Q: The target is a GntR-family transcriptional regulator from Corynebacterium.

Target sequence: MAESSDLLTPTKDAYRSVRTAILRGGLKPGEKLSPSALGKELGVSAGVVREALTRLTAEYLVSAEKNKGFRVYEITLDGLKHLSELRQLVEPAALAQSIEEGDVAWESEIIAAHHRLRRAPGQGTEVDDQGSDVHMLAHRRFHMALLSACGNPMMLETCRSLWDAGELYRRWGAARRDSAVWMKEHEDLVGHCLDRNIPAATELLRRHIGGTVEAVTELLATGGAYPVTELREE

Starting minibinder: MMTKDEVMKKIFKEIKRKFGILVVPVSEDDDDKIYAQAPKSKEQLEEILKFVDEEVDKLLPNEEDAERLKSFFKILFRS

Here is the predicted structure of the unmutated complex.
């Protein structure tokens, strides 16, 4: 029997590859996911794939409906609102604990993560740039660094999963936000964390999360197109 | 001898070095979650997958493991 990382089941391989394809946009929102077809592609049973897809439903990346099977989670305005509401509840709570428990090492890490975010290529308004992918990773790492001193591992895992579900919306539904304001918000978050100003930090984070919903809602109200046109394939 | 995961991670580094395409775990404490840049063109995708096939065959003598890892990369880079 393998003693290390090779104890990983074929289910882990299916999970890793399908998850990445969803988040890259290679498997499109709303696309049907056939366990038998994916199993054939991966050289594993349909049951192995179903297990991986079930894990992905718990992460809001796949939906499963009776008689309709598995699909990549659909991008909708209501879905964005629901996700945002949950993030606005959990992430500020994790941030408050992180500020309470963070030490000098945590302070150094959030400063470094902010610096990497500022230096990442593709920041701001670019929609289809390869640099945008690198920027999105730096952005994730920055927000997770802010939360990293939180002592509740269940809360942290919840925050990570909700962030990743939000990547569907960030990748497909670019928000029309002023990039200078957006960058200033990240800078101010670091400042409030270093000042241990929990009320300011948590309120700013909550508004930062909610800003995407506001931007998309305004776009739709003015007759603009939300780039979830991929929903039309049904 | 290298495990399948060690070979996978080595290939991630080689893809970045040879093609400039970033493929990394999203964090050190959860290597189940992988971040991958999209290839720049269909032609680059074909080059990457050919490179992967060759490197996997060199590094993994077990044919079942090799075929599974090649298939993993095909899904990972699905476009």
């Amino acid at each position: 029997m393998a003693e290390s990382s090779d104890l990983l089941t074929p289910t882990k391989d299916a999970y890793r590859s399908v998850r990445t394809a969803i988040l890259r946009g290679g498997l499109k929102p709303g696309e049907k996911l056939s366990p038998s077809a994916l199993g054939k592609e991966l050289g594993v049973s349909a049951g192995v794939v179903r297990e991986a897809l079930t894990r992905l439903t718990a992460e809001y990346l796949v939906s499963a409906e009776k008689n309709k099977g598995f699909r990549v989670y659909e991008i909708t305005l209501d879905g964005l609102k629901h996700l945002s509401e949950l993030r606005q509840l959990v992430e500020p709570a994790a941030l408050a604990q992180s500020i309470e428990e963070g030490d000098v090492a945590w302070e150094s890490e959030i400063i470094a993560a902010h610096h990497r975010l500022r230096r990442a290529p593709g920041q701001g308004t670019e929609v289809d740039d390869q640099g945008s992918d690198v920027h999105m990773l730096a952005h994730r790492r920055f927000h997770m660094a802010l939360l990293s001193a939180c002592g509740n591992p269940m809360m942290l895992e919840t925050c990570r999963s909700l962030w990743d579900a939000g990547e569907l919306y960030r990748r497909w539904g670019a928000a029309r936000r002023d990039s200078a304001v957006w960058m200033k918000e990240h800078e101010d978050l670091v400042g409030h964390c270093l000042d241990r100003n929990i009320p300011a930090a948590t309120e700013l984070l909550r508004r930062h999360i909610g800003g995407t919903v506001e931007a998309v809602t305004e776009l739709l109200a003015t007759g603009g197109a939300y780039p979830v046109t991929e929903l039309r394939e049904e | 001898m290298m495990t399948k995961d060690e070979v996978m991670k080595k290939i991630f580094k080689e893809i970045k070095r040879k093609f400039g395409i970033l493929v990394v775990p999203v964090s050190e404490d959860d290597d189940d979650k992988i971040y991958a840049q999209a290839p720049k063109s269909k032609e680059q995708l074909e080059e990457i997958l050919k490179f992967v096939d060759e490197e996997v065959d060199k590094l993994l003598p077990n044919e079942e493991d090799a075929e599974r890892l090649k298939s993993f990369f095909k899904i990972l880079f699905r476009s």

All structures and binding effects here are computed, not measured.

I only have budget for variants that improve binding. Does I21A with I34V qualify? Binder I21 grazes target Q130, while I34, in strand 2, rests on target R16 and makes a backbone hydrogen bond to T20.

A: It doesn't; predicted binding drops sharply, and no reliable pose emerges. Trimming I34 may loosen the packing, but either mutation could be responsible.

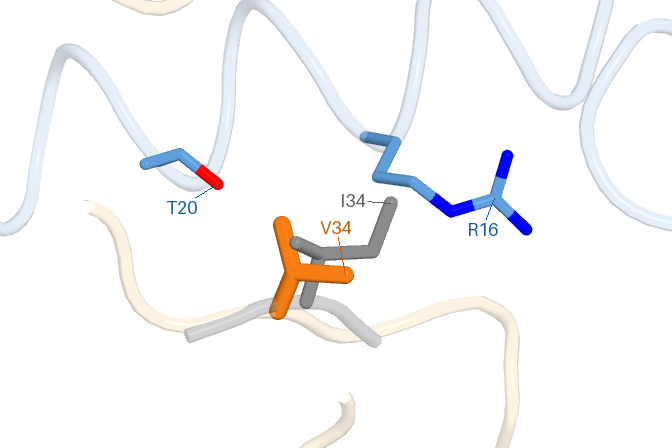
I34V near target R16 and T20, with the old side chain gray, the new one orange and target residues blue. Throughout, dashed lines are the polar contacts of just the one model drawn; the text follows the consensus of the predictions, so the two can differ.

Q: Does D5I with V24I improve binding? Binder D5, in helix 1, forms a salt bridge with target R16; V24, in strand 1, brushes target L137 and R141.

A: No, predicted binding is far worse, with no dependable placement. Losing the salt bridge is a plausible cause, though V24I may contribute.

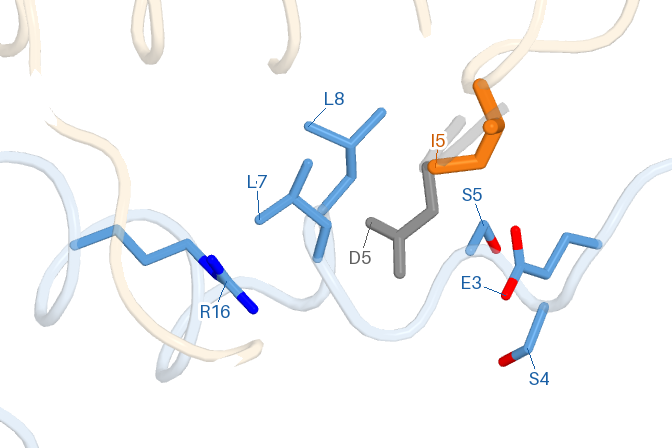
D5I with target L7, L8 and R16.

Q: Would P25W count as affinity-maturing? This strand 1 proline hydrogen-bonds through its backbone to target R141.

A: No, it severely erodes predicted affinity and leaves the pose uncertain. Proline may hold the backbone in shape for that bond, or tryptophan may be too bulky.

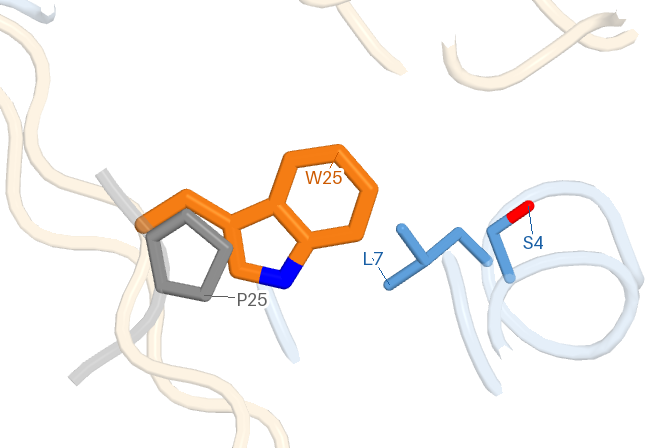
P25W with target S4 and L7.

Q: What does I75R do to affinity? Binder I75, in helix 3, nestles against target S17, V18, E41 and L42.

A: It greatly reduces predicted affinity, and no convincing complex forms. The partly hydrophobic patch probably accommodates a long, charged side chain poorly.

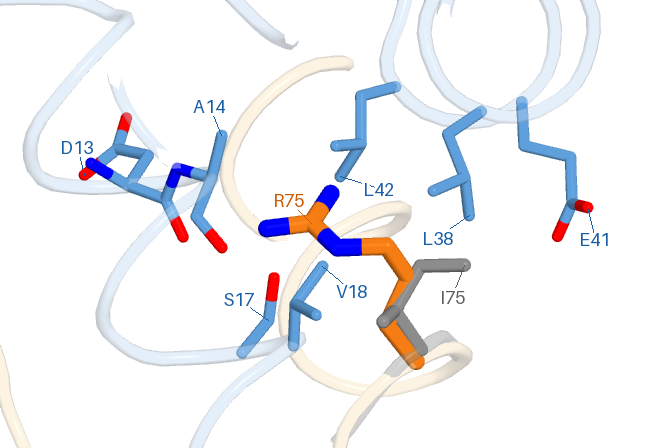
I75R laid onto the earlier pose, by target S17, V18, E41 and L42.

Q: Tell me what D32L does to affinity. This loop aspartate touches target Y15 and forms salt bridges with target K12, R16 and R55.

A: It lowers predicted affinity steeply, leaving the binder without a clear position. Leucine cannot pair with that positive cluster, which likely explains the loss.

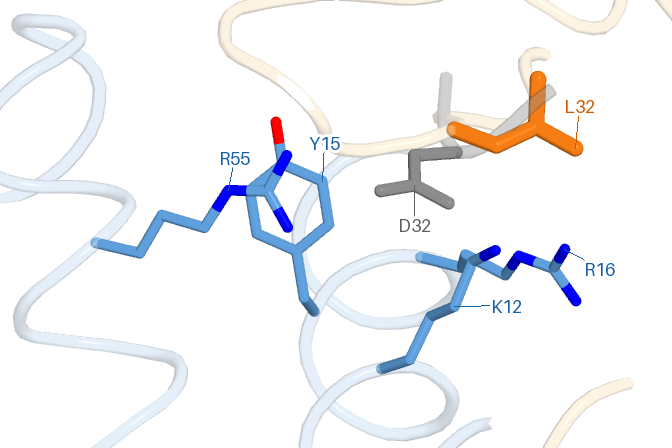
D32L laid onto the earlier pose, by target K12, Y15, R16 and R55.

Q: Compared with the best design so far, does T3K with F77A bind better? Binder T3 skims target S5 and D6; the backbone of binder F77 hydrogen-bonds to target R24.

A: No, predicted binding declines heavily, with no trustworthy pose. The contacts don't explain it, since alanine could keep a backbone bond. F77 might support helix 3, but neither mutation is isolated.

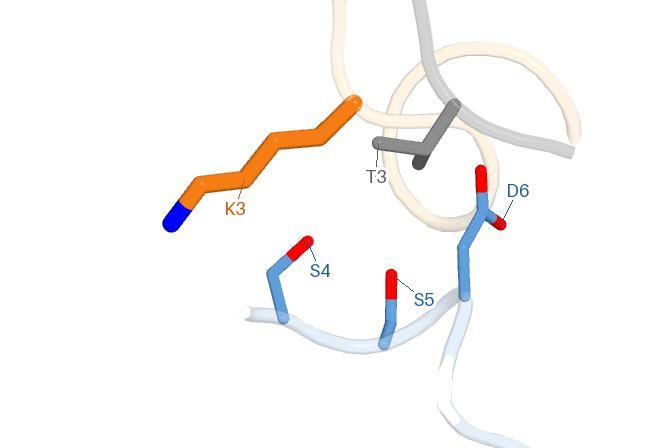
T3K laid onto the earlier pose, by target S4, S5 and D6.

Q: Does I75Q with R78K earn a place in my budget? Binder I75 covers the target's V18 and L42 patch. Binder R78, in a loop, contacts target R24 and L27 and pairs with E41.

A: It doesn't; expected binding falls a long way, and the pose is unresolved. Given I75R, polar glutamine is the likelier culprit.

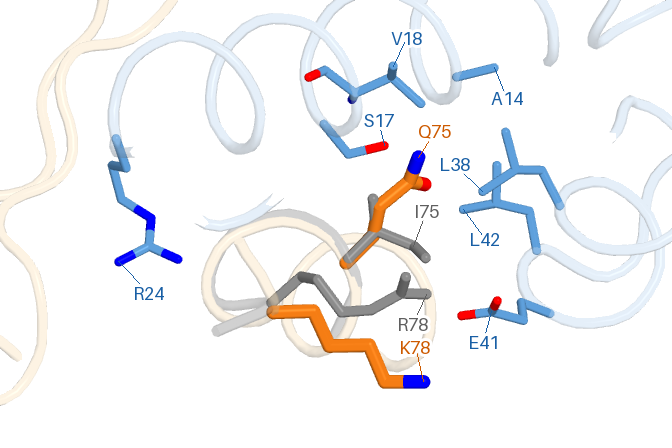
I75Q and R78K laid onto the earlier pose, by target V18, R24, E41 and L42.

Q: Does M8I with A36D improve binding? Binder M8, in helix 1, lightly touches target R16; A36, in strand 2, just reaches target T20 and R24.

A: No, modelled binding is much worse, with no credible docking. Such faint contacts offer little explanation; either mutation might disturb the binder's fold.

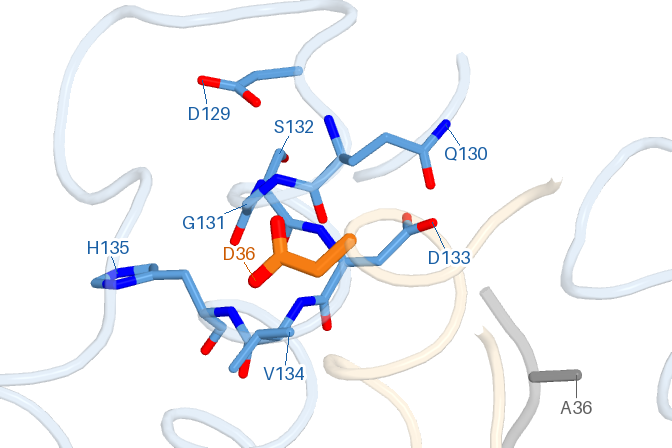
A36D laid onto the earlier pose, by target D129, Q130 and D133.

Q: Would Y35L mature affinity? This strand 2 tyrosine lies against target D133 and L137 and hydrogen-bonds to the D133 backbone.

A: No, predicted affinity stays about flat, so the starting design remains the best so far. Leucine keeps the target L137 contact, and binder Q37 gains packing against target Q130. The tyrosine's hydrogen bond seems dispensable.

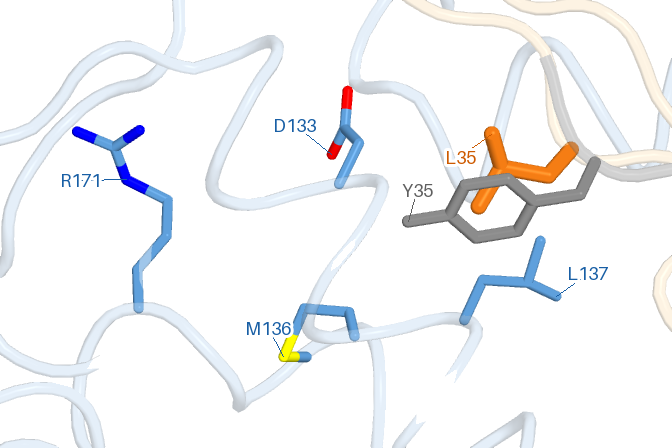
Y35L with target D133, M136 and L137.

Q: What does K33R do to affinity? Binder K33, in strand 2, leans on target R19, pairs with E157 and sits near the like-charged R55.

A: It raises predicted affinity and is carried forward. Arginine keeps the target R19 and E157 contacts, adding a salt bridge to D164 and a hydrogen bond to S161. Its broad charged tip can engage several partners, apparently outweighing repulsion from target R19 and R140 and a lost bridge between binder D32 and target R16.

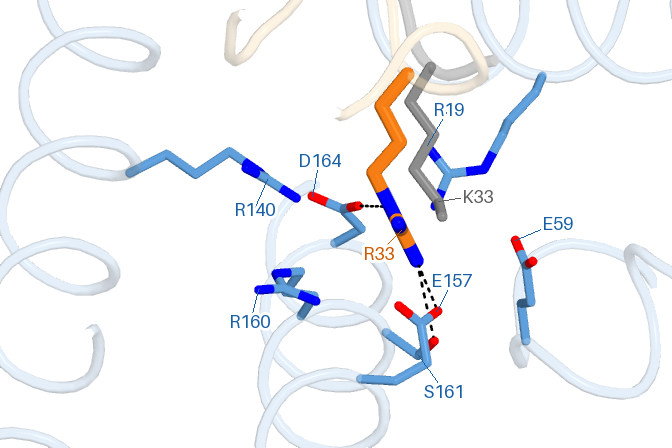
K33R with target R19, E157, S161 and D164.

Q: Tell me what V26G does on top of that. This loop valine sits against target L137 and R140, with a backbone hydrogen bond to R141.

A: It lowers predicted affinity drastically. Glycine holds no lasting contact, and binder R33 loses its bonds to target E157 and S161. Valine probably anchors the loop and helps position the following strand.

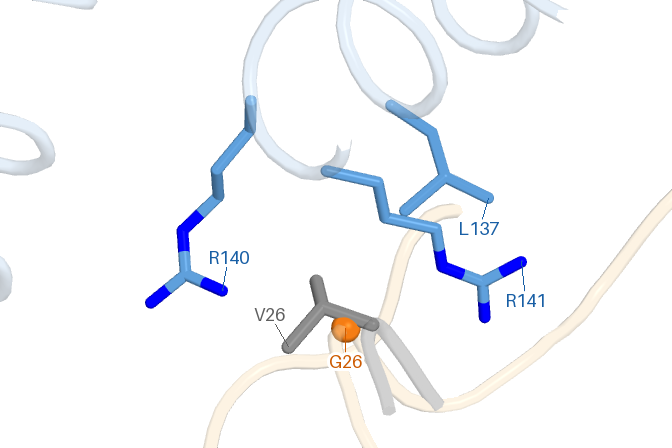
V26G with target L137, R140 and R141.

Q: Does the R68W variant bind better than the best design so far? Binder R68, in helix 3, lies against target P10 and D13.

A: No, computed binding declines sharply. Tryptophan hydrogen-bonds to target S17 and the D13 backbone, but binder R33 and I34 lose their hydrogen bonds to target S161 and T20. The large ring may nudge the binder out of position.

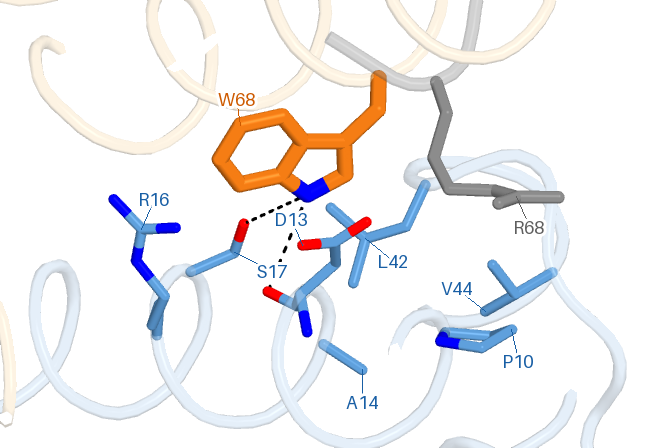
R68W with target P10, D13 and S17.

Q: Does D31G qualify for my budget? In the best design so far, this loop aspartate only grazes target K12 and R16.

A: It doesn't; predicted binding plunges, with no settled pose. Those light contacts don't account for it, though glycine may make the loop too flexible.

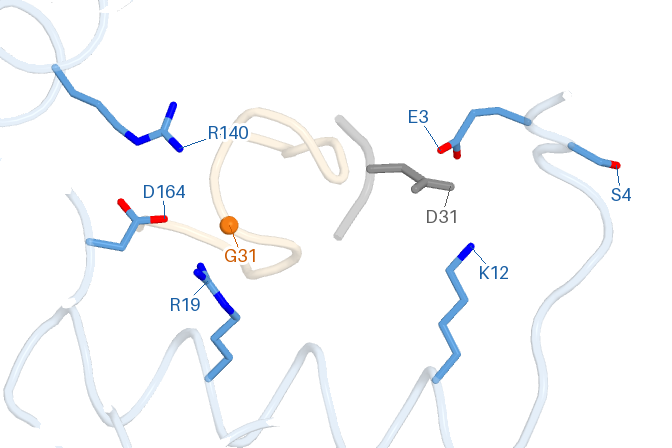
D31G laid onto the earlier pose, by target K12, R19 and R140.

Q: Does Y35F with R78K improve binding? Binder Y35 now rests on target M136 and L137. Binder R78 touches target L27, pairs with E41 and makes a backbone hydrogen bond to R24.

A: Yes, predicted binding improves, and both mutations are kept. Phenylalanine lies against target D133 and L137, while lysine preserves the arginine's contacts. The contacts don't reveal which one helps, but the result further implicates I75Q in the earlier pairing with R78K.

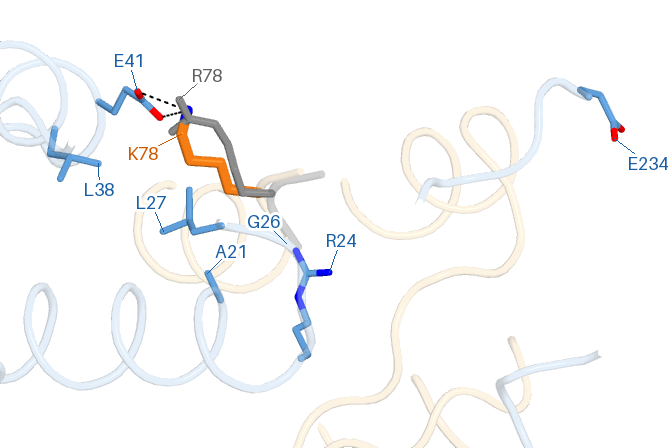
R78K with target R24, L27 and E41.

Q: Would I75K with K78A be affinity-maturing? Binder I75 still meets target S17, V18, E41 and L42, and binder K78 engages target R24, L27 and E41.

A: No, expected affinity erodes badly, and the binder cannot be placed reliably. Putting charge on the hydrophobic patch and removing the salt bridge to target E41 could both hurt.

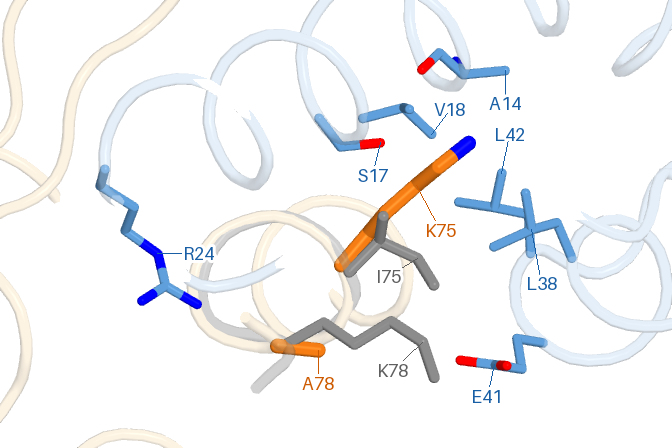
I75K and K78A laid onto the earlier pose, by target V18, R24, E41 and L42.

Q: What does V24E with A38N do to affinity? Binder V24 brushes target L137 and R141, and A38, in a loop, scarcely reaches target R24 and D133.

A: The pair raises predicted affinity and is kept. Glutamate forms a salt bridge with target R141, and asparagine hydrogen-bonds to target R24 and D133. Both turn marginal contacts into complementary polar ones, so either or both may supply the gain.

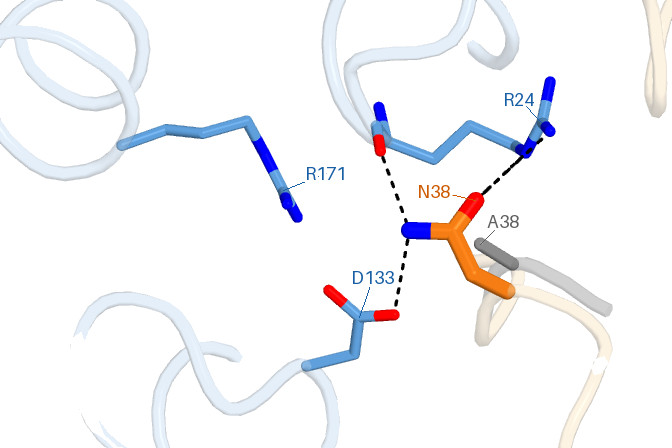
A38N with target R24, D133 and R171.

Q: Which design is best overall?

A: The one carrying V24E, K33R, Y35F, A38N and R78K. It is predicted to bind far better than the start, with a confidently modelled interface.

Final sequence: MMTKDEVMKKIFKEIKRKFGILVEPVSEDDDDRIFAQNPKSKEQLEEILKFVDEEVDKLLPNEEDAERLKSFFKILFKS

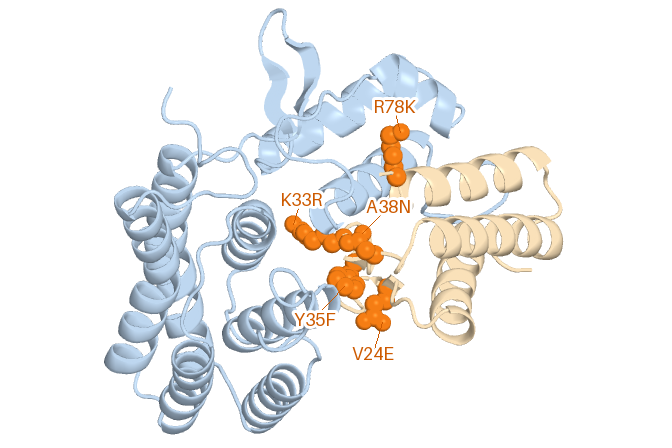
The final complex, with the target pale blue, the binder pale orange and side chains that differ from the start as orange spheres.

Q: What does this target want from a binder?

A: The predictions favor hydrophobic anchors: binder I75 against target V18 and L42, and binder V26 against target L137 and R140, with proline kept at 25. They also favor matched charges, with binder D32 facing target K12 and R55, and binder R33 reaching target E157 and D164.

With support only from paired mutations, they favor glutamate at binder position 24 for target R141, asparagine at 38 for target R24 and D133, phenylalanine at 35 for target L137, and a positive residue at 78 for target E41.

In the binder, they argue against charged or polar residues at 75, a hydrophobic replacement at 32, glycine at 26 or 31, and tryptophan at 25 or 68.